Biochemist: The target is a bacterial XRE family transcriptional regulator, with this sequence: MRDTDVLYGEDAQALRKKAGLTQTQLAERWGLTRQQIGRYEKTGQTVPPKEADAYRGLVLTVQRNAT

The starting antibody Fv, numbered sequentially along its heavy (HC) and light (LC) chains, is: VH: EVQLVESGGGLVQPGGSLRLSCAASGFTFSKFNMNWVRQAPGKGLEWVGEIETFLGRDTTHYAESVKGRFTISRDDSKNSLYLQMNSLKTEDTAVYYCARLPSKYFPGMSPEDREAPWGQGTTVTVSS VL: DIVMTQTPLSLSVTPGQPASISCKSSQSLVSEDGDDFLNWVLQKPGQSPQRLIYEASKRDSGVPDRFSGSGSGTDFTLKISRVEAEDVGVYYCMQDYDPPTFGQGTKLEIK

Predicted complex (target, then binder):
């Protein structure tokens, strides 16, 4: 059973896609390489806590822009 | 002018250690991932590893051939990149380059930020 | 790791004639944006490598327009429309979609 407090790479990818961003666009926003975004989003890998919080924050931006 | 200058190469015996340095200038060093690439005598280019800083953490990645033996670090206050090489093998004999390998243009990048500079290399010889 | 395969490994060209180098990757290099993370790098004799082409087809500043890149996905080509003496060296394709890997190199010589 997966820990619901932990963000896994596949969940991070889903959050990014829900925000309407490609990996390159997210990399530009965060000042990272696209390759590092891809590493965070590997299936079955856990996302570090600070990065997981950043991913969850992307959804709030989408809600603002949609209104 | 964007510049990368490697140093610290030399002759070392198998099993030995060596630390390479790369001095950067002409760009905001802390904004970029940095890479080491090597070239064995008469051979092609081989990526060694990279380092990138995000959210207060340095993240490194290595080619399989060097994992567990090489460590990349950086000191952004000195605009410097380092490669600590341990348990050296004769197969590690090469010219070692530091390089910036950006993969995409970002809005707001200066012309210097779009460059993909390579240093001139430093030679490591592992021989008994 | 993504394997990059170059052909030919050696090329001898009469000055003023075209040259073509093929690069194939073991998996697609296309991002979600539709960009190909494929670069062409030249190492002239006695010099450090220098990038010529990024994103499969975009020339770096200062690179002559006789150099052109094409292809997408897994198949890429570098063309030199009219080879000049200064073009001698070893040409590498390099992917930066995942941890970077290089092709074996293609040595270009003047015959």
């Amino acid at each position: 059973m997966r820990d619901t407090d932990v963000l896994y790479g596949e969940d991070a990818q889903a959050l990014r896609k829900k925000a309407g961003l490609t990996q390159t666009q997210l990399a530009e926003r965060w000042g990272l390489t696209r390759q590092q975004i891809g590493r965070y989003e590997k299936t079955g890998q856990t996302v570090p806590p600070k990065e997981a919080d950043a991913y969850r924050g992307l959804v709030l931006t989408v809600q603002r822009n949609a209104t | 002018e964007v510049q990368l200058v490697e140093s610290g190469g030399g002759l070392v015996q198998p099993g030995g250690s060596l630390r390479l340095s790369c001095a950067a200038s002409g760009f905001t060093f802390s904004k970029f991932n940095m890479n080491w690439v090597r070239q064995a005598p008469g051979k092609g280019l081989e990526w060694v590893g990279e380092i990138e800083t995000f959210l207060g953490r340095d993240t490194t990645h290595y080619a399989e051939s060097v994992k567990g033996r090489f460590t990349i670090s950086r000191d952004d206050s000195k605009n410097s990149l380092y490669l600590q090489m341990n348990s050296l093998k004769t197969e590690d004999t090469a010219v070692y380059y530091c390089a910036r390998l950006p993969s995409k243009y970002f809005p707001g990048m200066s012309p210097e930020d779009r460059e993909a500079p390579w240093g001139q290399g430093t030679t490591v010889t592992v021989s008994s | 790791d993504i394997v990059m395969t170059q052909t030919p490994l050696s090329l001898s060209v009469t000055p003023g004639q075209p040259a073509s180098i093929s690069c194939k990757s073991s998996q697609s290099l296309v991002s979600e944006d539709g960009d190909d993370f494929l670069n062409w790098v030249l190492q002239k004799p006695g010099q450090s490598p220098q990038r010529l082409i990024y994103e499969a087809s975009k020339r770096d500043s200062g690179v002559p327009d006789r150099f052109s890149g094409s292809g997408s996905g897994t198949d890429f080509t570098l063309k030199i429309s009219r080879v000049e003496a200064e073009d001698v060296g070893v040409y590498y394709c390099m992917q930066d979609y995942d941890p970077p890997t290089f092709g074996q190199g293609t040595k270009l010589e003047i015959k």

Structural biologist: All structures and binding changes here come from a computer model that predicts and rates interfaces, and none is measured.

Biochemist: What does HC R57V + HC F106R + LC D33S do?

Structural biologist: Predicted binding is far weaker than for the starting design, our reference. There, HC R57 forms a salt bridge with target E51, HC F106 rests against target E28, and LC D33 hydrogen-bonds to target T22. The variant cannot be placed reliably, and any of these changes could be responsible.

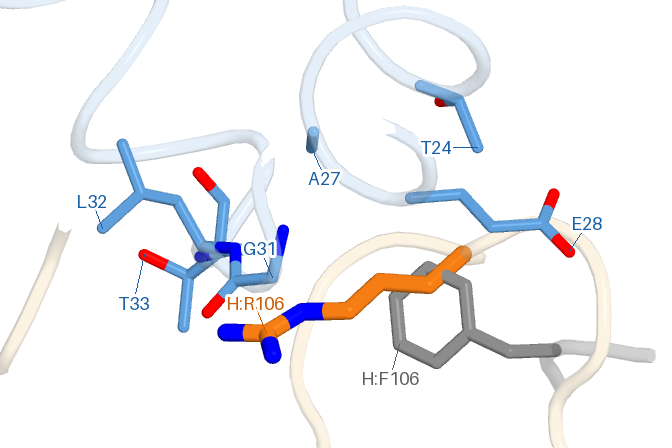
HC F106R is overlaid on the reference pose near target E28, with the old side chain gray, the new one orange and the target blue. Throughout, dashed lines are the polar contacts of just the one model drawn; only those that persist from model to model count as bonds in the text.

Biochemist: How about HC P102L + LC P99F?

Structural biologist: It scores about the same, so the reference stays. The leucine meets target T33, the phenylalanine lies against target R39, and LC D98 gains a salt bridge to target K42. HC E52 loses its hydrogen bonds to target T33, which may cancel those gains.

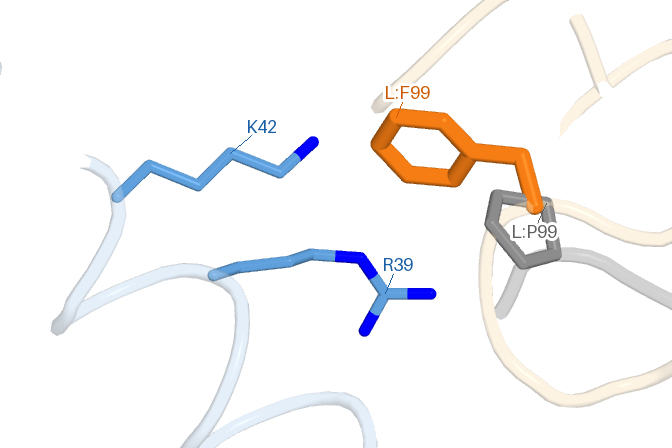
LC P99F is shown with target R39 and K42.

Biochemist: And HC S103R + LC S31R?

Structural biologist: That variant underperforms badly in silico. HC S103 has no stable contact, and LC S31 only grazes target T24 and R34. An arginine near target R34 might be repelled, but without a dependable pose that is conjecture.

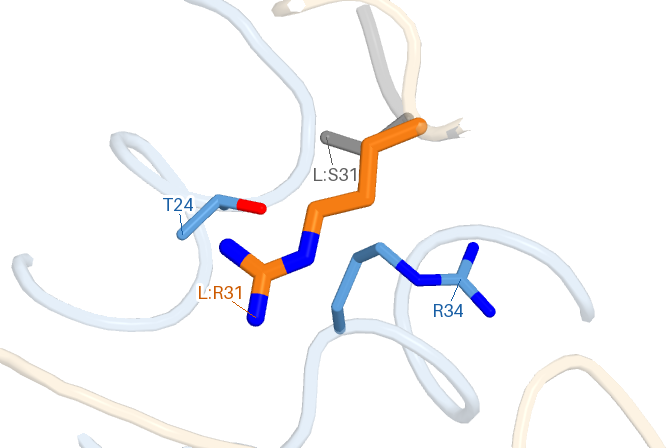
LC S31R is overlaid on the reference pose beside target T24 and R34.

Biochemist: What happens with LC F37M?

Structural biologist: Predicted affinity is essentially unchanged, and the mutation is not kept. The CDR-L1 phenylalanine lies against target R34, which methionine hardly reaches. A new hydrogen bond from the LC D96 backbone to that arginine may compensate.

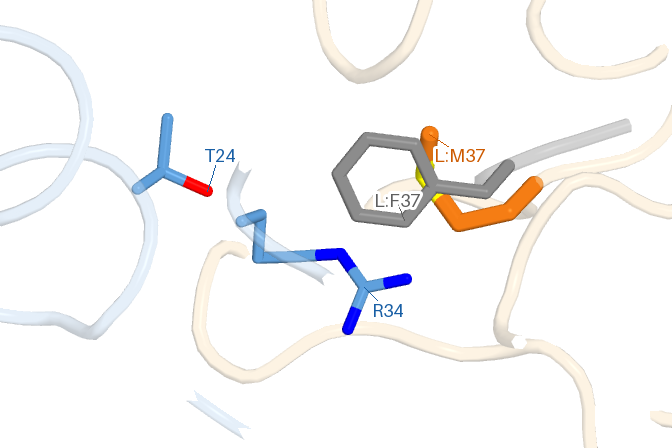
LC F37M appears with target T24 and R34.

Biochemist: What about LC D33P + LC F37W?

Structural biologist: It is inferior by the score, and its placement is uncertain. Proline cannot make the aspartate's hydrogen bond to target T22, and tryptophan may be too bulky beside target R34. Their effects cannot be separated.

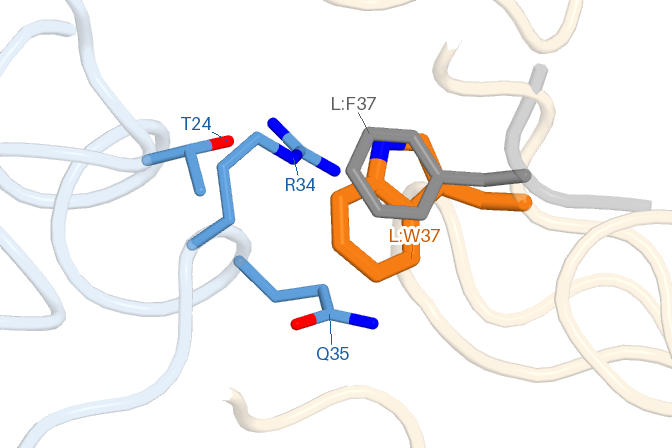
LC F37W is drawn near target T24, R34 and Q35.

Biochemist: How does HC F106V + LC D33N + LC D96G fare?

Structural biologist: Predicted affinity decreases sharply, with no trustworthy pose. Valine offers less surface to target E28, asparagine removes a charge beside target T22, and glycine may loosen the CDR-L3 backbone that hydrogen-bonds to target Q35.

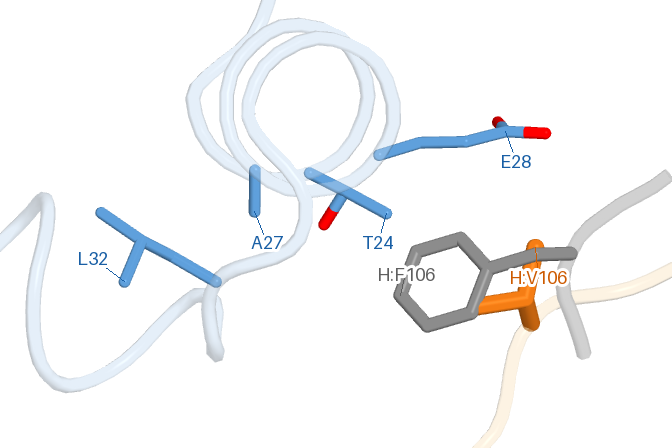
HC F106V is superimposed on the reference pose near target A27 and E28.

Biochemist: And LC D33Q alone?

Structural biologist: Predicted binding is much weaker. The short aspartate nestles against target T22 and hydrogen-bonds to it. Glutamine is longer and neutral, so reach or charge probably matters, although its own contacts are unresolved.

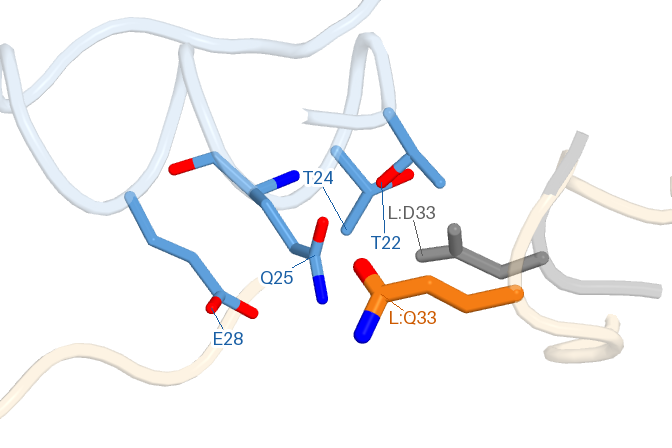
LC D33Q is shown with target T22, T24 and Q25.

Biochemist: What comes of HC L55Y + LC E32Y?

Structural biologist: The pair is far inferior by the score. In the reference, HC L55 sits against target K50 and E51, while LC E32 forms a salt bridge with target R16 and a hydrogen bond to the target Q23 backbone. The tyrosines add bulk and remove that negative charge, and no clear binding arrangement emerges.

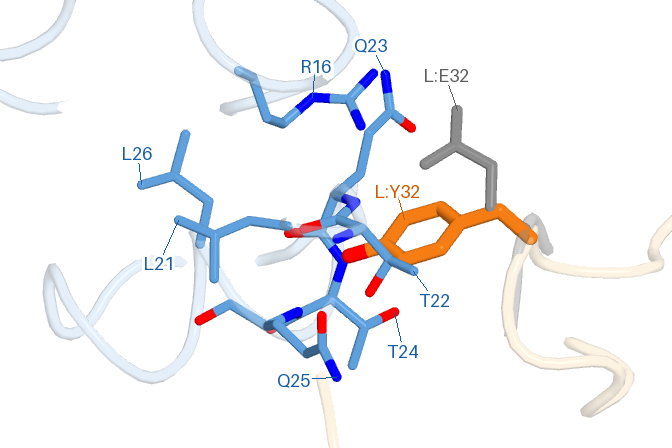
LC E32Y is overlaid on the reference pose near target R16, T22 and Q23.

Biochemist: What does LC E32Q do?

Structural biologist: It underperforms heavily in silico and yields no reliable pose. Glutamine keeps roughly the shape of glutamate without the charge, which suggests that the salt bridge to target R16 is important.

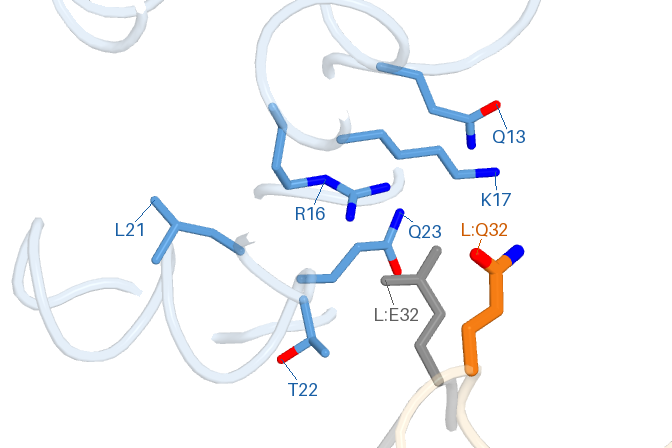
LC E32Q is placed on the reference pose beside target R16, K17 and Q23.

Biochemist: And LC D33R?

Structural biologist: Predicted affinity decreases steeply. A long cation replaces the small acid beside target T22, and the new contacts cannot be assigned. Taken with the glutamine result, this suggests that the CDR-L1 site prefers a short, negative side chain.

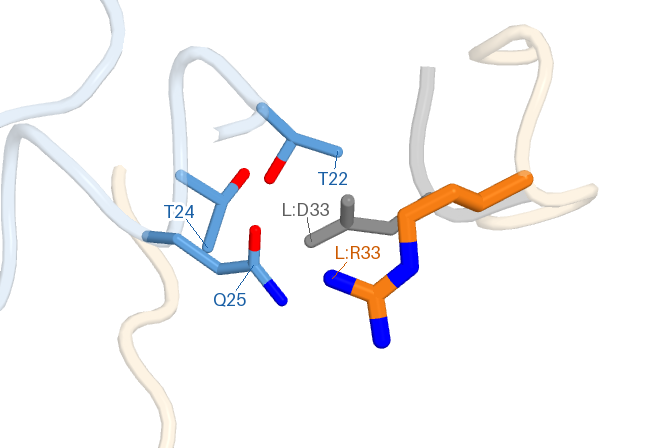
LC D33R is overlaid on the reference pose with target T22, T24 and Q25.

Biochemist: What about HC P102L + LC Y97E + LC P99F?

Structural biologist: The modelled interface improves, and this becomes the reference. LC E97 in CDR-L3 keeps the backbone hydrogen bond to target R34 and replaces tyrosine's packing with a salt bridge. LC F99 again covers target R39, while HC L102 makes no lasting contact. Those two mutations were neutral as a pair, so LC Y97E makes the difference in this background, probably through charge pairing.

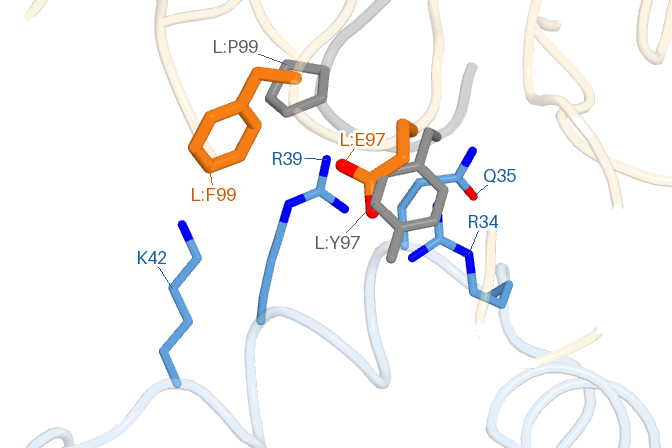
LC Y97E + LC P99F is shown with target R34, Q35, R39 and K42.

Biochemist: How does HC S103R + HC K104Q compare with that?

Structural biologist: It outperforms the reference in silico, and both mutations carry forward. In that reference, HC K104 in CDR-H3 has no persistent contact, whereas glutamine hydrogen-bonds to the target G31 backbone and fits against target L32 and T33. HC R103, like the serine, only skims the surface. HC N33 gains a hydrogen bond to target Q36, and HC E52 trades its hydrogen bonds to target T33 for a salt bridge with target R39. The gain may reflect this wider resettling, and neither mutation can take sole credit.

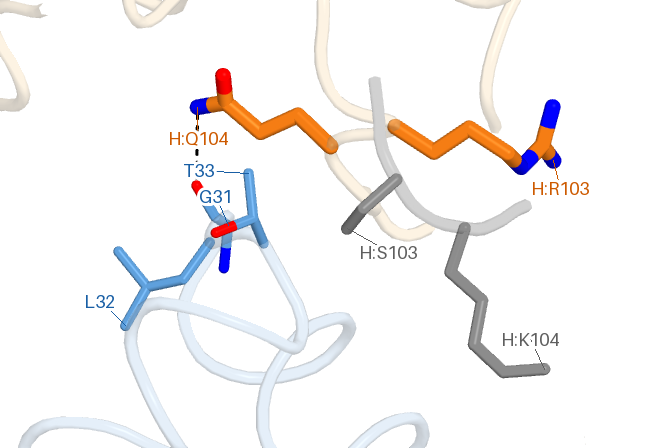
HC S103R + HC K104Q is shown near target G31, L32 and T33, with the previous binder laid onto the new pose.

Biochemist: And HC T53L + LC S31D?

Structural biologist: Predicted binding is weaker. Before and after, HC position 53 only brushes target L32 and LC position 31 only brushes target R34. A faint contact with target Q36 disappears, but the contacts do not really explain the result.

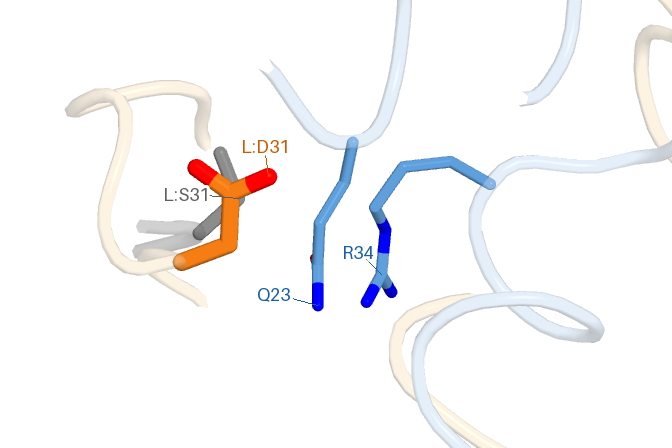
LC S31D appears beside target Q23 and R34.

Biochemist: What does LC F37M do in the current background?

Structural biologist: Predicted affinity increases, making this the new reference. Methionine gives up the ring's packing against target R34 and makes only glancing contact there and at target Q35. However, LC S31 now meets target R34, and LC E32 and D33 settle against target Q23. The flexible side chain may let CDR-L1 seat more closely. Since the same mutation was neutral earlier, its value depends on context.

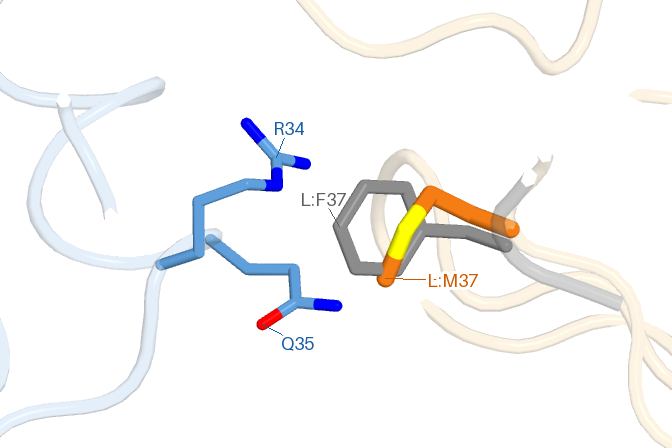
LC F37M is drawn with target R34 and Q35.

Biochemist: How about HC L55D + HC Y105Q + LC E97Y?

Structural biologist: The modelled interface deteriorates severely. HC D55 loses leucine's packing against target K50 and E51. HC Y105 spans target T24, A27 and E28 and makes a main-chain hydrogen bond with target L32, whereas glutamine retains only the E28 contact. LC Y97 gives up the salt bridge to target R34. Each loss could contribute.

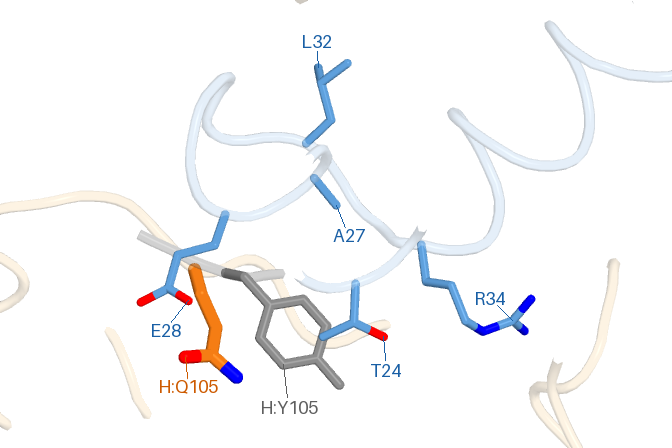
HC Y105Q is shown with target T24, A27, E28 and L32.

Biochemist: What happens with HC N33L + HC E52I?

Structural biologist: By the score, it is far inferior. Leucine and isoleucine touch target T33 and L32, respectively, but cannot supply asparagine's hydrogen bond to target Q36 or glutamate's salt bridge to target R39. HC Y105 also loses its main-chain bond. Nonpolar contact seems a poor substitute in this polar patch.

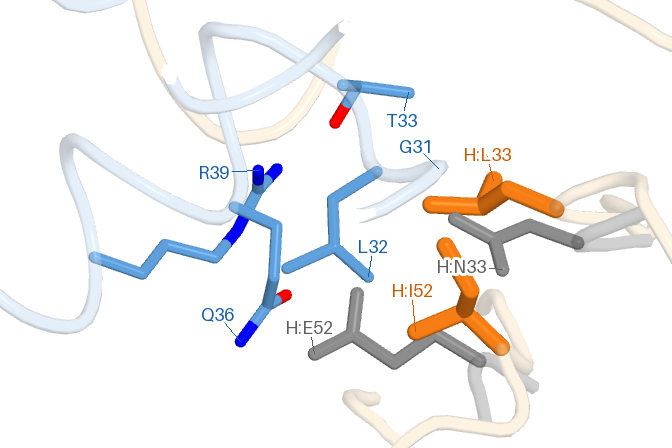
HC N33L + HC E52I appears with target L32, T33, Q36 and R39.

Biochemist: And HC Q104K + HC Y105T?

Structural biologist: Predicted affinity decreases, so the reference stands. Lysine reproduces glutamine's contacts with target G31, L32 and T33, but threonine keeps only target E28 from tyrosine's broad footprint. The links from HC N33 to target Q36 and from HC E52 to target R39 also disappear. Losing the ring is a plausible cause, though it is not isolated.

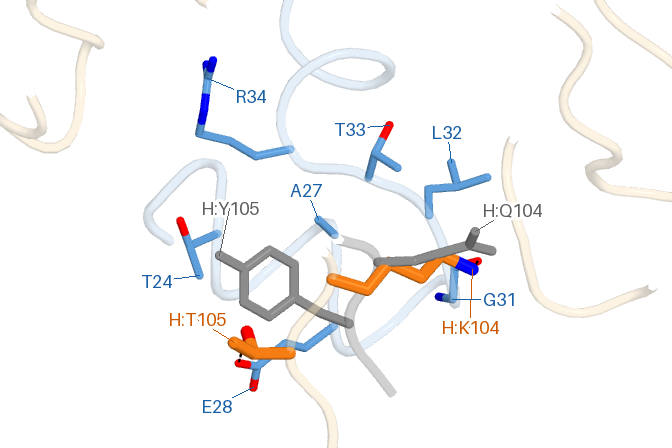
HC Q104K + HC Y105T is drawn with target T24, E28, G31, L32 and T33.

Biochemist: Which design is best overall?

Structural biologist: The one carrying HC P102L + HC S103R + HC K104Q + LC F37M + LC Y97E + LC P99F. Its interface is modelled with confidence, and its predicted binding is far stronger than at the start. Its sequence is: VH: EVQLVESGGGLVQPGGSLRLSCAASGFTFSKFNMNWVRQAPGKGLEWVGEIETFLGRDTTHYAESVKGRFTISRDDSKNSLYLQMNSLKTEDTAVYYCARLLRQYFPGMSPEDREAPWGQGTTVTVSS VL: DIVMTQTPLSLSVTPGQPASISCKSSQSLVSEDGDDMLNWVLQKPGQSPQRLIYEASKRDSGVPDRFSGSGSGTDFTLKISRVEAEDVGVYYCMQDEDFPTFGQGTKLEIK

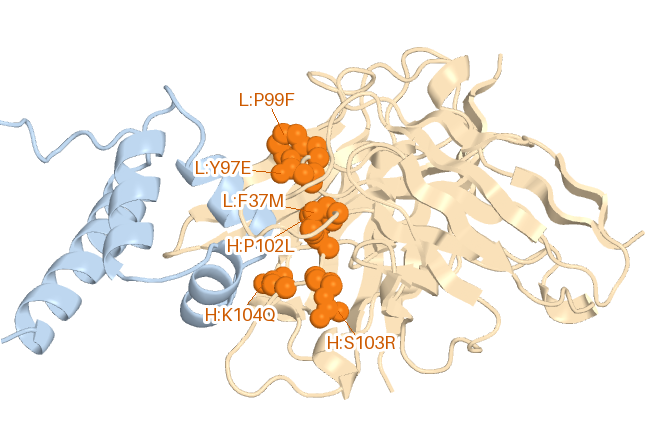
The whole final complex shows the target in pale blue and the binder in pale orange, with mutated side chains as orange spheres.

Biochemist: So what does this target want from a binder?

Structural biologist: The predictions favor well-placed acids facing its basic residues. The clearest cases are LC E32, which pairs with target R16 and K17 in the final model, and LC E97 at target R34. They also favor a short aspartate at LC 33, against target T22 to T24. With less direct evidence, they support HC E50 and E52 at target R39 and a polar HC N33 at target Q36.

Around these, the modelled packing comes from aromatic HC F54 against target W30, L32 and Y40, aliphatic HC L55 against target K50 and E51, aromatic HC Y105 along target T24, A27 and E28, and LC F99 over target R39. HC R57 pairs with target E51, and HC Q104 bonds to the target G31 backbone. Methionine at LC 37 is favored only in the background with the altered CDR3 loops.

The predictions argue against neutralizing or reversing the CDR-L1 acids, making HC 33 and 52 both hydrophobic, and combinations that shrink HC Y105.